An antibody approaching this site on a Burkholderiales acyl carrier protein faced a mixed chemical problem: acidic side chains, costly to strip of water without a partner, lay beside nonpolar patches and exposed loop backbone. All structures and outcomes below came from modelling and remain unverified predictions.

Target sequence: MSNKERYDQVFEKCFSVQPGVLDEKFVYNCIPAWDSVGHMGLIAALEEEFDIMMDTEDIIEFGSYTVGIEKLKKYGVDISA

Starting antibody Fv: VH: QVQLQQSGADLVRPGASVKLSCTASGFTVTDDPIHWVKQRPEQGLEWIGRIKLRYGKTKYAPKFQDKATLTADTSSNTAYLQLSSLTSEDTAVYYCGRGAILVSWGQGTTLTVSS VL: DIVMTQSQKLMSTSVGDRVSITCKASQIVYSEVAWYQQKPGQSPKPLIYLASTRYTGVPDRFTGSGSGTDFTLTINNVQSDDLADYFCLQNYKGLRTFGAGTKLELK

In silico complex, binder last:
Amino acid sequence: MSNKERYDQVFEKCFSVQPGVLDEKFVYNCIPAWDSVGHMGLIAALEEEFDIMMDTEDIIEFGSYTVGIEKLKKYGVDISA
Amino acid sequence: QVQLQQSGADLVRPGASVKLSCTASGFTVTDDPIHWVKQRPEQGLEWIGRIKLRYGKTKYAPKFQDKATLTADTSSNTAYLQLSSLTSEDTAVYYCGRGAILVSWGQGTTLTVSS
Amino acid sequence: DIVMTQSQKLMSTSVGDRVSITCKASQIVYSEVAWYQQKPGQSPKPLIYLASTRYTGVPDRFTGSGSGTDFTLTINNVQSDDLADYFCLQNYKGLRTFGAGTKLELK
């Protein structure tokens, strides 16, 4: 399973969404489930899936599906593959 | 500034156990995974495992599953590597490292296992 | 386990040369490869992550390339300070494995 599939599955599971909605428009608060509690759940799930621990600044700045792909690069995770 | 300070060189006998320490400054051990790496001249670098203290989770390379135990203590900001049933194969330099891509490394601890 | 193979154990070069150190993964690791430099008596220091991204403060003469299974660290305009061992590391899916290393020496 590719890293993109793994990344998408984390979002799908956390927010009960289909892959087709996961693009640059999928942002914090775009659905009720992605609020502050949902955000920390998402971060914890990504940290588990990719075996990382994100800095507080990166957690705060993780504002969308596409921003998250960029943030994971700092931790050696290549989602675009 | 981030720093990892490791315990001093140790000389131990076969069959014993040893606990090596790695004290963090400039960050808290709960905020980053702490990795341990073994280095021998002929074997190069070998990843032992890592601890994610915030989640109480450890992961080990299969070779070290029954040899190494990783722990950490928030109050002293220190990670530990315990090695059991020591043999001459455990003679090495042991490093701790921080972060998913090992961005910061301690200075290393030389362990000598000798009769 | 993913095996990382550095086929050259020792490379001799001259100041000003270009050197390419290779690393091959036993299975696809995409771009999740890092490179480390270790000088005698010192701990390893990061050079490259995500196959081609230089870590902060690493000189431009160090470049990384490759994806999938074949990776290269290239040192342009080799300096005497570049005498070291160079290791690749893969971090795909959480189990890390290092290459055996390539020692760079000057003629």

H: and L: mark the antibody's heavy and light chains, each numbered sequentially; unprefixed numbered residues belong to the target.

## Mutant 1: Both first CDRs

The replacements were H:Pro33 to Ile and L:Ser31 to Asn. The proline had rested against Met53, and the serine had hydrogen-bonded to Asp78. The predicted effect was positive, and this became the best design so far. Both contacts persisted, while H:Ile101 reached Gly76 and L:Arg96 bonded to the Asp51 backbone, suggesting a subtly improved fit.

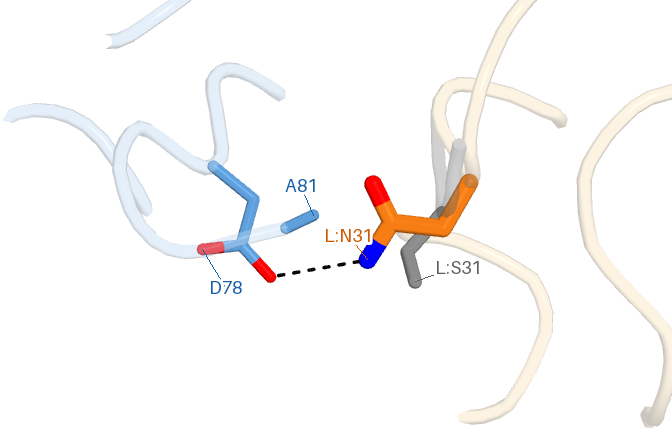
L:Ser31 to Asn near Asp78 and Ala81, with the old side chain gray, the new one orange and target residues blue. The close-ups each come from a single predicted structure, whose polar contacts are dashed; the text goes by what most predictions agree on, which may be fewer bonds.

## Mutant 2: Around Met53 and Asp78

H:Ile33 to Asn altered a Met53 contact, and L:Asn31 to Arg an Asp78 hydrogen bond. L:Tyr30 to Trp and L:Gly94 to Ala changed residues that had grazed the chain termini and Asp51, respectively. The mutant came out behind in the prediction and was dropped. Despite a salt bridge from L:Arg31 to Asp78, H:Asn33 had traded Met53 for the Asp51 backbone, possibly sacrificing useful nonpolar burial.

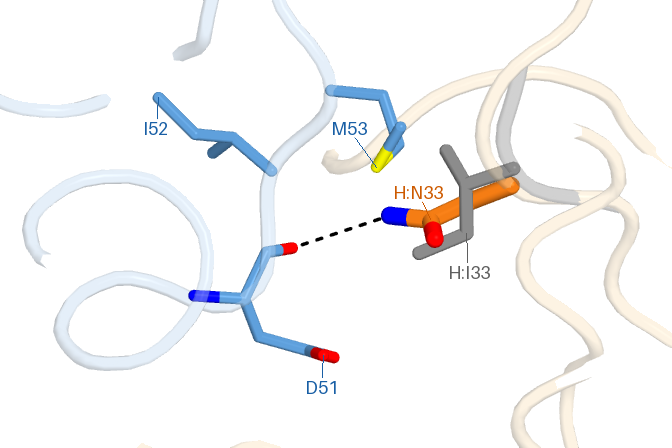
H:Ile33 to Asn beside Asp51, Ile52 and Met53.

## Mutant 3: Light-chain polar contacts

L:Glu32 to Met, L:Tyr92 to Leu and L:Arg96 to Tyr replaced hydrogen-bond partners of Asn3, the Met1 backbone and Asp51, respectively; the arginine had also formed a salt bridge there. Together they were predicted to diminish binding sharply and were discarded. None of those bonds survived, and removing a positive charge from Asp51 was a likely cost.

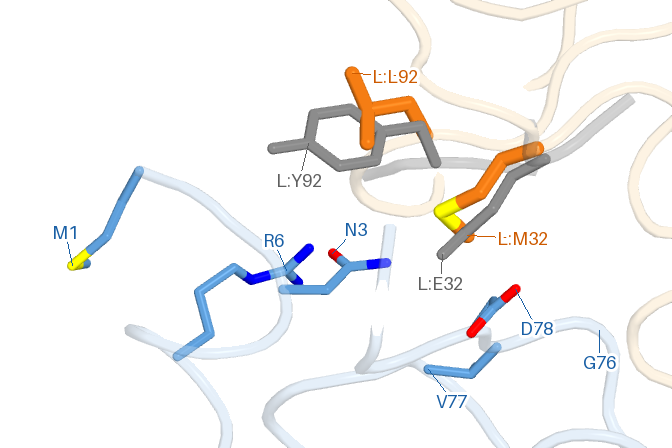
L:Glu32 to Met and L:Tyr92 to Leu near Met1, Asn3 and Arg6.

## Mutant 4: CDR-H3 and beyond

H:Ala100 to Phe and H:Ile101 to Tyr changed residues lying against Ile52, Tyr75 and Gly76. They came with H:Lys59 to His, on the fringe of Asp51, and L:Asn31 to Trp, at the Asp78 hydrogen bond. The predicted effect was strongly negative, so none was kept. The model could not place the antibody reliably, perhaps because the added rings crowded the interface.

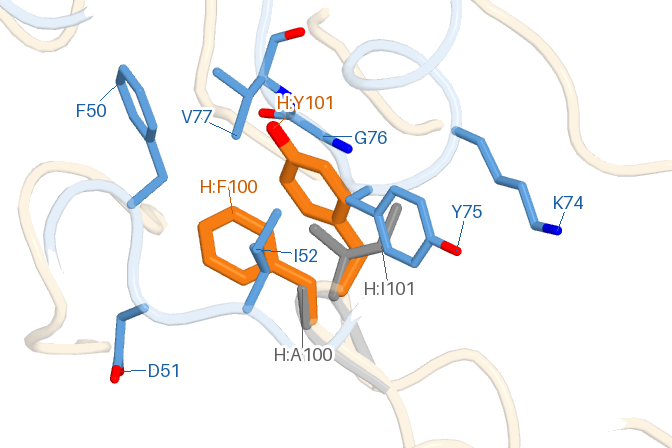
H:Ala100 to Phe and H:Ile101 to Tyr, laid onto the earlier pose, near Ile52, Tyr75 and Gly76.

## Mutant 5: Two tyrosines

H:Tyr55 to Met changed a neighbor of Met53, and L:Tyr92 to Leu changed the partner of the Met1 backbone. The pair was predicted to be damaging and was set aside. The methionine found no lasting contact and the leucine only brushed Asn3 and Arg6, suggesting that broad rings covered these surfaces better.

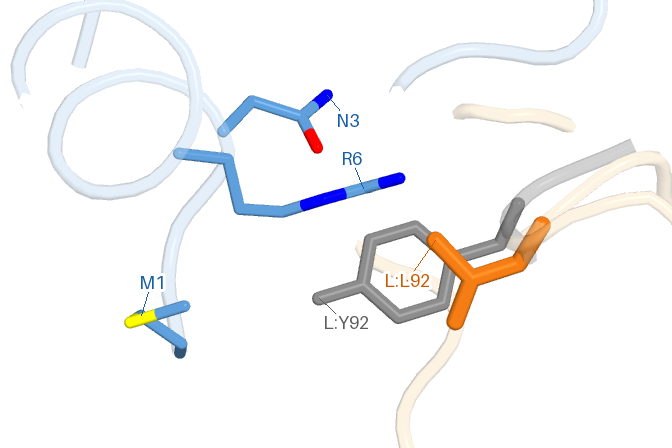
L:Tyr92 to Leu near Met1, Asn3 and Arg6.

## Mutant 6: Near Met53 and Gly76

H:Arg54 to Lys affected a marginal Met53 contact, while L:Asn91 to Leu replaced a hydrogen-bond partner of the Gly76 backbone. This mutant fell far behind in the prediction and went no further. The lysine settled against Met53, but the leucine lost touch with the target. Its side chain cannot hydrogen-bond, making it the likelier culprit.

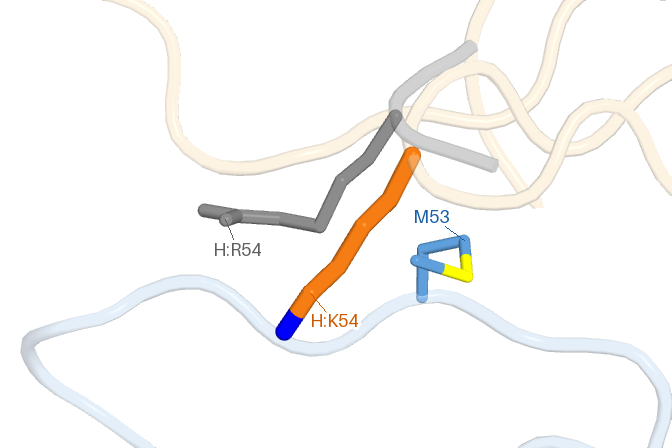
H:Arg54 to Lys beside Met53.

## Mutant 7: CDR-H1 and CDR-L3

H:Asp32 to Ser and L:Gly94 to Ser changed residues that had skimmed Met53 and Asp51, respectively, while L:Tyr92 to Trp revisited the Met1 hydrogen bond. The combination was predicted to boost binding and became the best design so far. L:Ser94 hydrogen-bonded to Asp51, L:Trp92 leaned on Asn3 instead of Met1, and H:Arg98 formed a salt bridge with Asp55. Removing a negative charge may have encouraged that bridge, though no replacement was isolated.

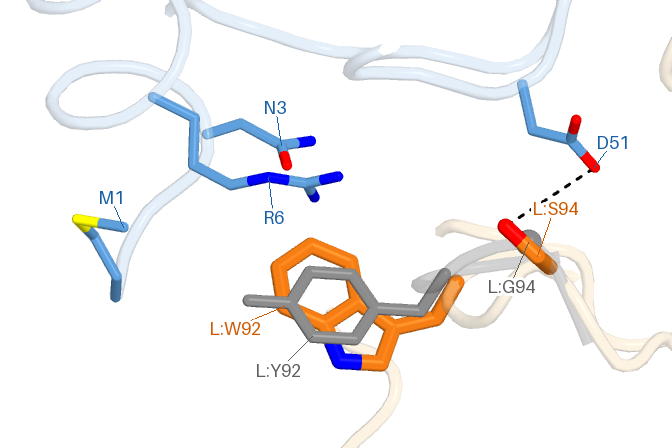
L:Tyr92 to Trp and L:Gly94 to Ser with Met1, Asn3, Arg6 and Asp51.

## Mutant 8: Two acids and two outlying positions

H:Asp31 to Asn changed a residue that had bonded to Thr56 while sitting near like-charged Asp55. L:Glu32 to Asn changed a partner of Asn3 and the Asp78 backbone. H:Val103 to Thr and L:Tyr55 to His involved no persistent contacts. The mutant came out ahead in the prediction and was carried forward. H:Asn31 met Met53 and bonded to the Met54 backbone, whereas L:Asn32 kept only faint contacts. Reduced repulsion from the acidic target plausibly outweighed the lost bonds.

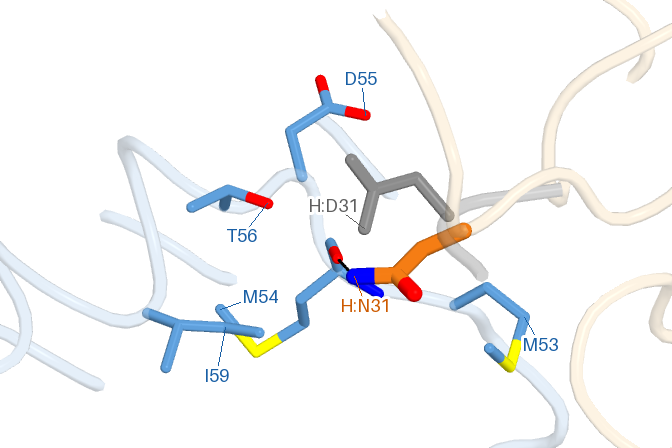
H:Asp31 to Asn near Met53, Met54, Asp55 and Thr56.

## Mutant 9: The end of a target helix

H:Ile101 had lain against Gly76, and L:Tyr49, in the framework, had grazed Lys73. H:Ile101 to Pro with L:Tyr49 to Glu was predicted to be severely damaging and was rejected. Neither new residue held a contact, and H:Arg98 lost its bridge to Asp55. Proline may have distorted CDR-H3, and the glutamate gained no salt bridge to offset its charge.

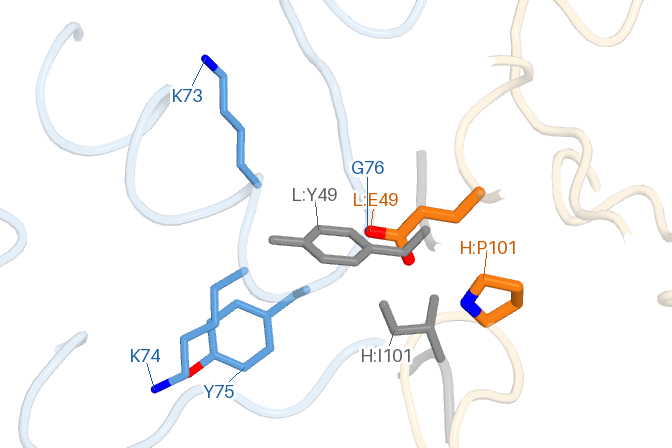
H:Ile101 to Pro and L:Tyr49 to Glu near Lys73, Lys74, Tyr75 and Gly76.

## Mutant 10: Three salt bridges

H:Lys57 to Leu, H:Arg98 to Lys and L:Arg96 to Lys replaced the partners of Glu48, Asp55 and Asp51, respectively. H:Asn31 to Thr altered the contact with Met53 and Met54. The predicted effect was negative, leaving the best design so far unchanged. All these bridges vanished, even where charge was conserved, suggesting that arginine's reach and forked tip mattered.

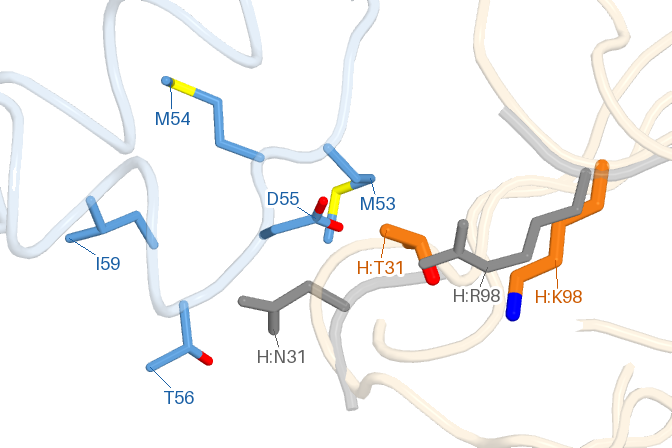
H:Asn31 to Thr and H:Arg98 to Lys near Met53, Met54 and Asp55.

## Mutant 11: Around Asp51

H:Arg50 to His and H:Lys52 to Phe replaced salt-bridge partners of Asp51; the lysine had also bonded to the Glu47 and Ile52 backbones. H:Tyr55 to Lys changed a Met53 contact, and L:Ser94 to Arg an Asp51 hydrogen bond. Binding was predicted to diminish greatly, and the mutant was abandoned. The new rings touched Asp51 without bridging it, while L:Arg94 approached like-charged Arg6. Asp51 was probably left covered but poorly compensated.

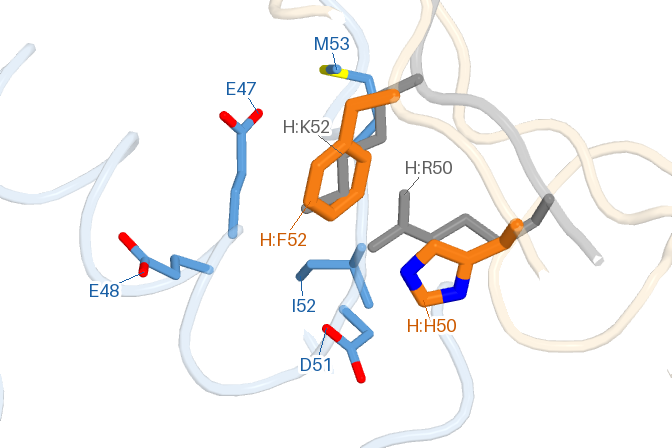
H:Lys52 to Phe and H:Arg50 to His near Glu47, Asp51 and Met53.

## Mutant 12: The rim of CDR-H1

H:Thr30 to Phe, made alone, changed a residue in slight contact with Thr56. It was predicted to be advantageous, giving a new best design so far. The ring merely skimmed Met53, but H:Ile33, H:Arg54 and H:Tyr55 gained contacts with Asp51, Met53 and Ala44, respectively, as H:Asn31 loosened its hold. Any benefit was probably indirect, through repositioned loops.

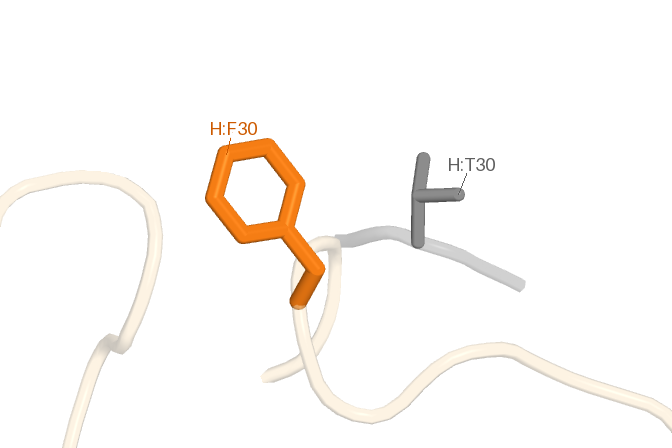
H:Thr30 to Phe, with the old binder laid onto the new pose and no target residue close enough to draw.

## Mutant 13: A framework position

L:Tyr49 to Leu replaced the tyrosine at the edge of Lys73. The mutant came out behind in the prediction and was not retained. Like the earlier glutamate, leucine made no stable contact. So small a loss hardly explained the result; the ring may have supported neighboring loops.

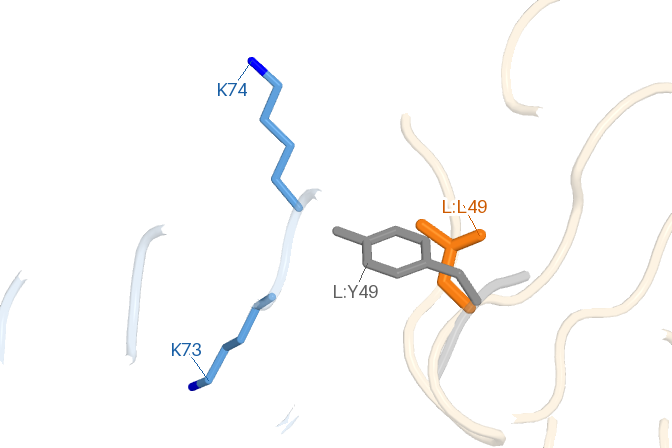
L:Tyr49 to Leu near Lys73 and Lys74.

## Mutant 14: Flanking Met53

H:Asn31 to Met changed a residue now only brushing Met53 and Met54. H:Arg54 to Tyr changed one that bridged Glu47 and lay along Met53. The predicted effect was heavily negative, and both were dropped. H:Met31 reached Met53, but H:Tyr54 disengaged and H:Tyr55 lost Ala44 and Glu47, suggesting that the arginine had helped anchor CDR-H2.

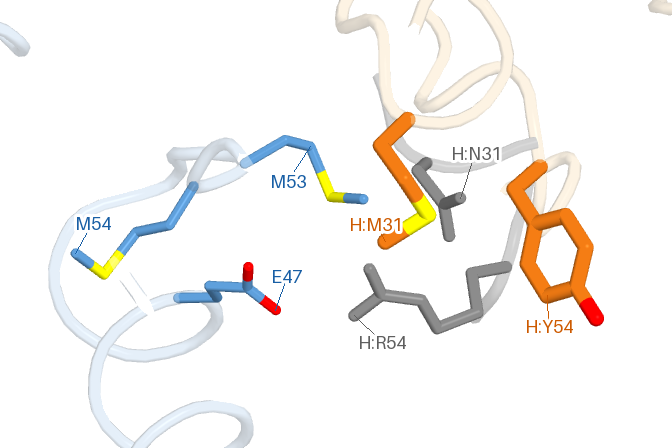
H:Asn31 to Met and H:Arg54 to Tyr near Glu47, Met53 and Met54.

## Mutant 15: CDR-L2

L:Leu50 had nestled against Lys73, Gly76, Val77 and Asp78. L:Leu50 to Phe was predicted to be highly damaging, so leucine stayed. The ring touched the same residues, while H:Ala100 lost Tyr75. The contacts explained little, though extra bulk may have nudged the target away.

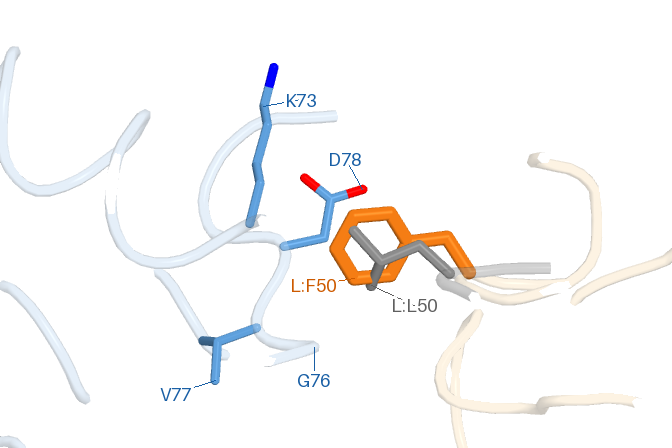
L:Leu50 to Phe against Lys73, Gly76, Val77 and Asp78.

## Mutant 16: CDR-L2 again

L:Leu50 to Tyr replaced the same leucine on the surface from Lys73 to Asp78. It came out far behind in the prediction and was discarded. Tyrosine bonded to the Asp78 backbone but left Lys73, and L:Asn91 lost its bond to Gly76. Both aromatic results pointed to a space shaped for leucine.

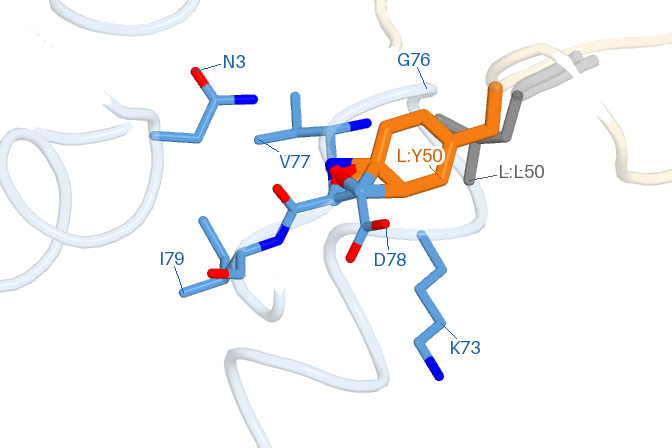
L:Leu50 to Tyr near Lys73, Gly76, Val77 and Asp78.

## Mutant 17: Within CDR-H3

H:Ala100 to Tyr enlarged a residue tucked against Ile52 and Tyr75. It was predicted to diminish binding substantially and was not kept. The ring additionally reached Gly76 and Val77, but the backbone hydrogen bonds from L:Asn91 to Gly76 and from L:Arg96 to Asp51 disappeared. It probably acted as a wedge, consistent with the earlier mutant carrying phenylalanine here.

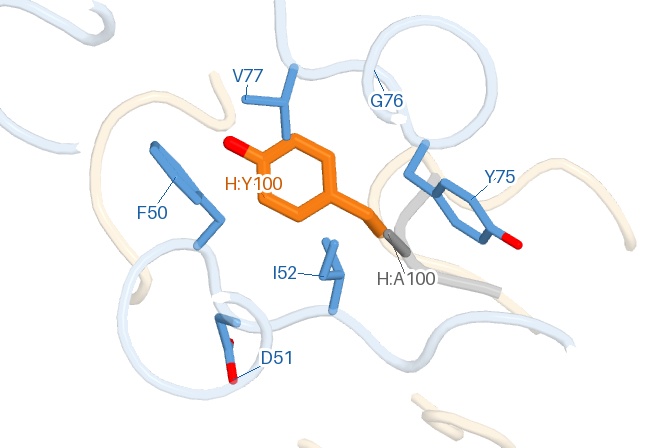
H:Ala100 to Tyr near Ile52, Tyr75, Gly76 and Val77.

## What the target favored

The overall best was mutant 12, which also carried the replacements of mutants 1, 7 and 8. It came out far ahead of the start in the prediction, with a confidently modelled interface.

Final sequence: VH: QVQLQQSGADLVRPGASVKLSCTASGFTVFNSIIHWVKQRPEQGLEWIGRIKLRYGKTKYAPKFQDKATLTADTSSNTAYLQLSSLTSEDTAVYYCGRGAILTSWGQGTTLTVSS VL: DIVMTQSQKLMSTSVGDRVSITCKASQIVYNNVAWYQQKPGQSPKPLIYLASTRHTGVPDRFTGSGSGTDFTLTINNVQSDDLADYFCLQNWKSLRTFGAGTKLELK

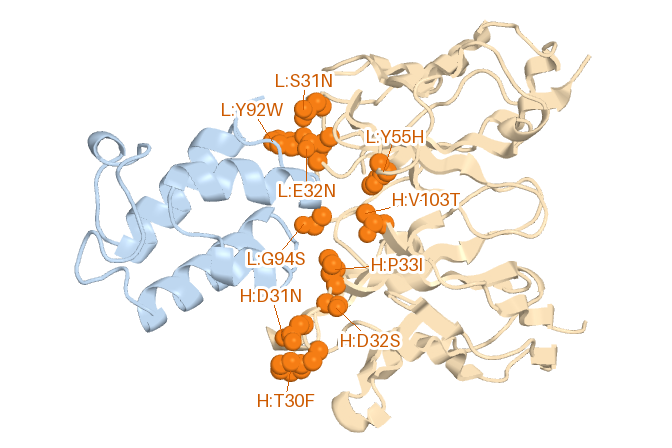
The final complex, with the target pale blue, the binder pale orange and side chains differing from the start as orange spheres.

The predictions favored surrounding Asp51 with positive charges and hydrogen-bond donors: H:Arg50, H:Lys52, L:Arg96 and L:Ser94. H:Arg54, H:Lys57 and H:Arg98 paired with Glu47, Glu48 and Asp55, respectively. Met53 suited nonpolar cover from H:Ile33 and H:Tyr55, and the N-terminal region an aromatic L:Trp92. Compact amides at L:Asn91 and L:Asn31 served the Gly76 backbone and Asp78. Many of these preferences were inferred from grouped replacements.

Single replacements spoke most clearly, favoring a small H:Ala100, an aliphatic L:Leu50, and rings at L:Tyr49 and H:Phe30. The predictions argued against acids facing the target's acids, lysine in place of bridging arginines, and bulky rings at H:100 or L:50, where fit appeared to matter more than added contact.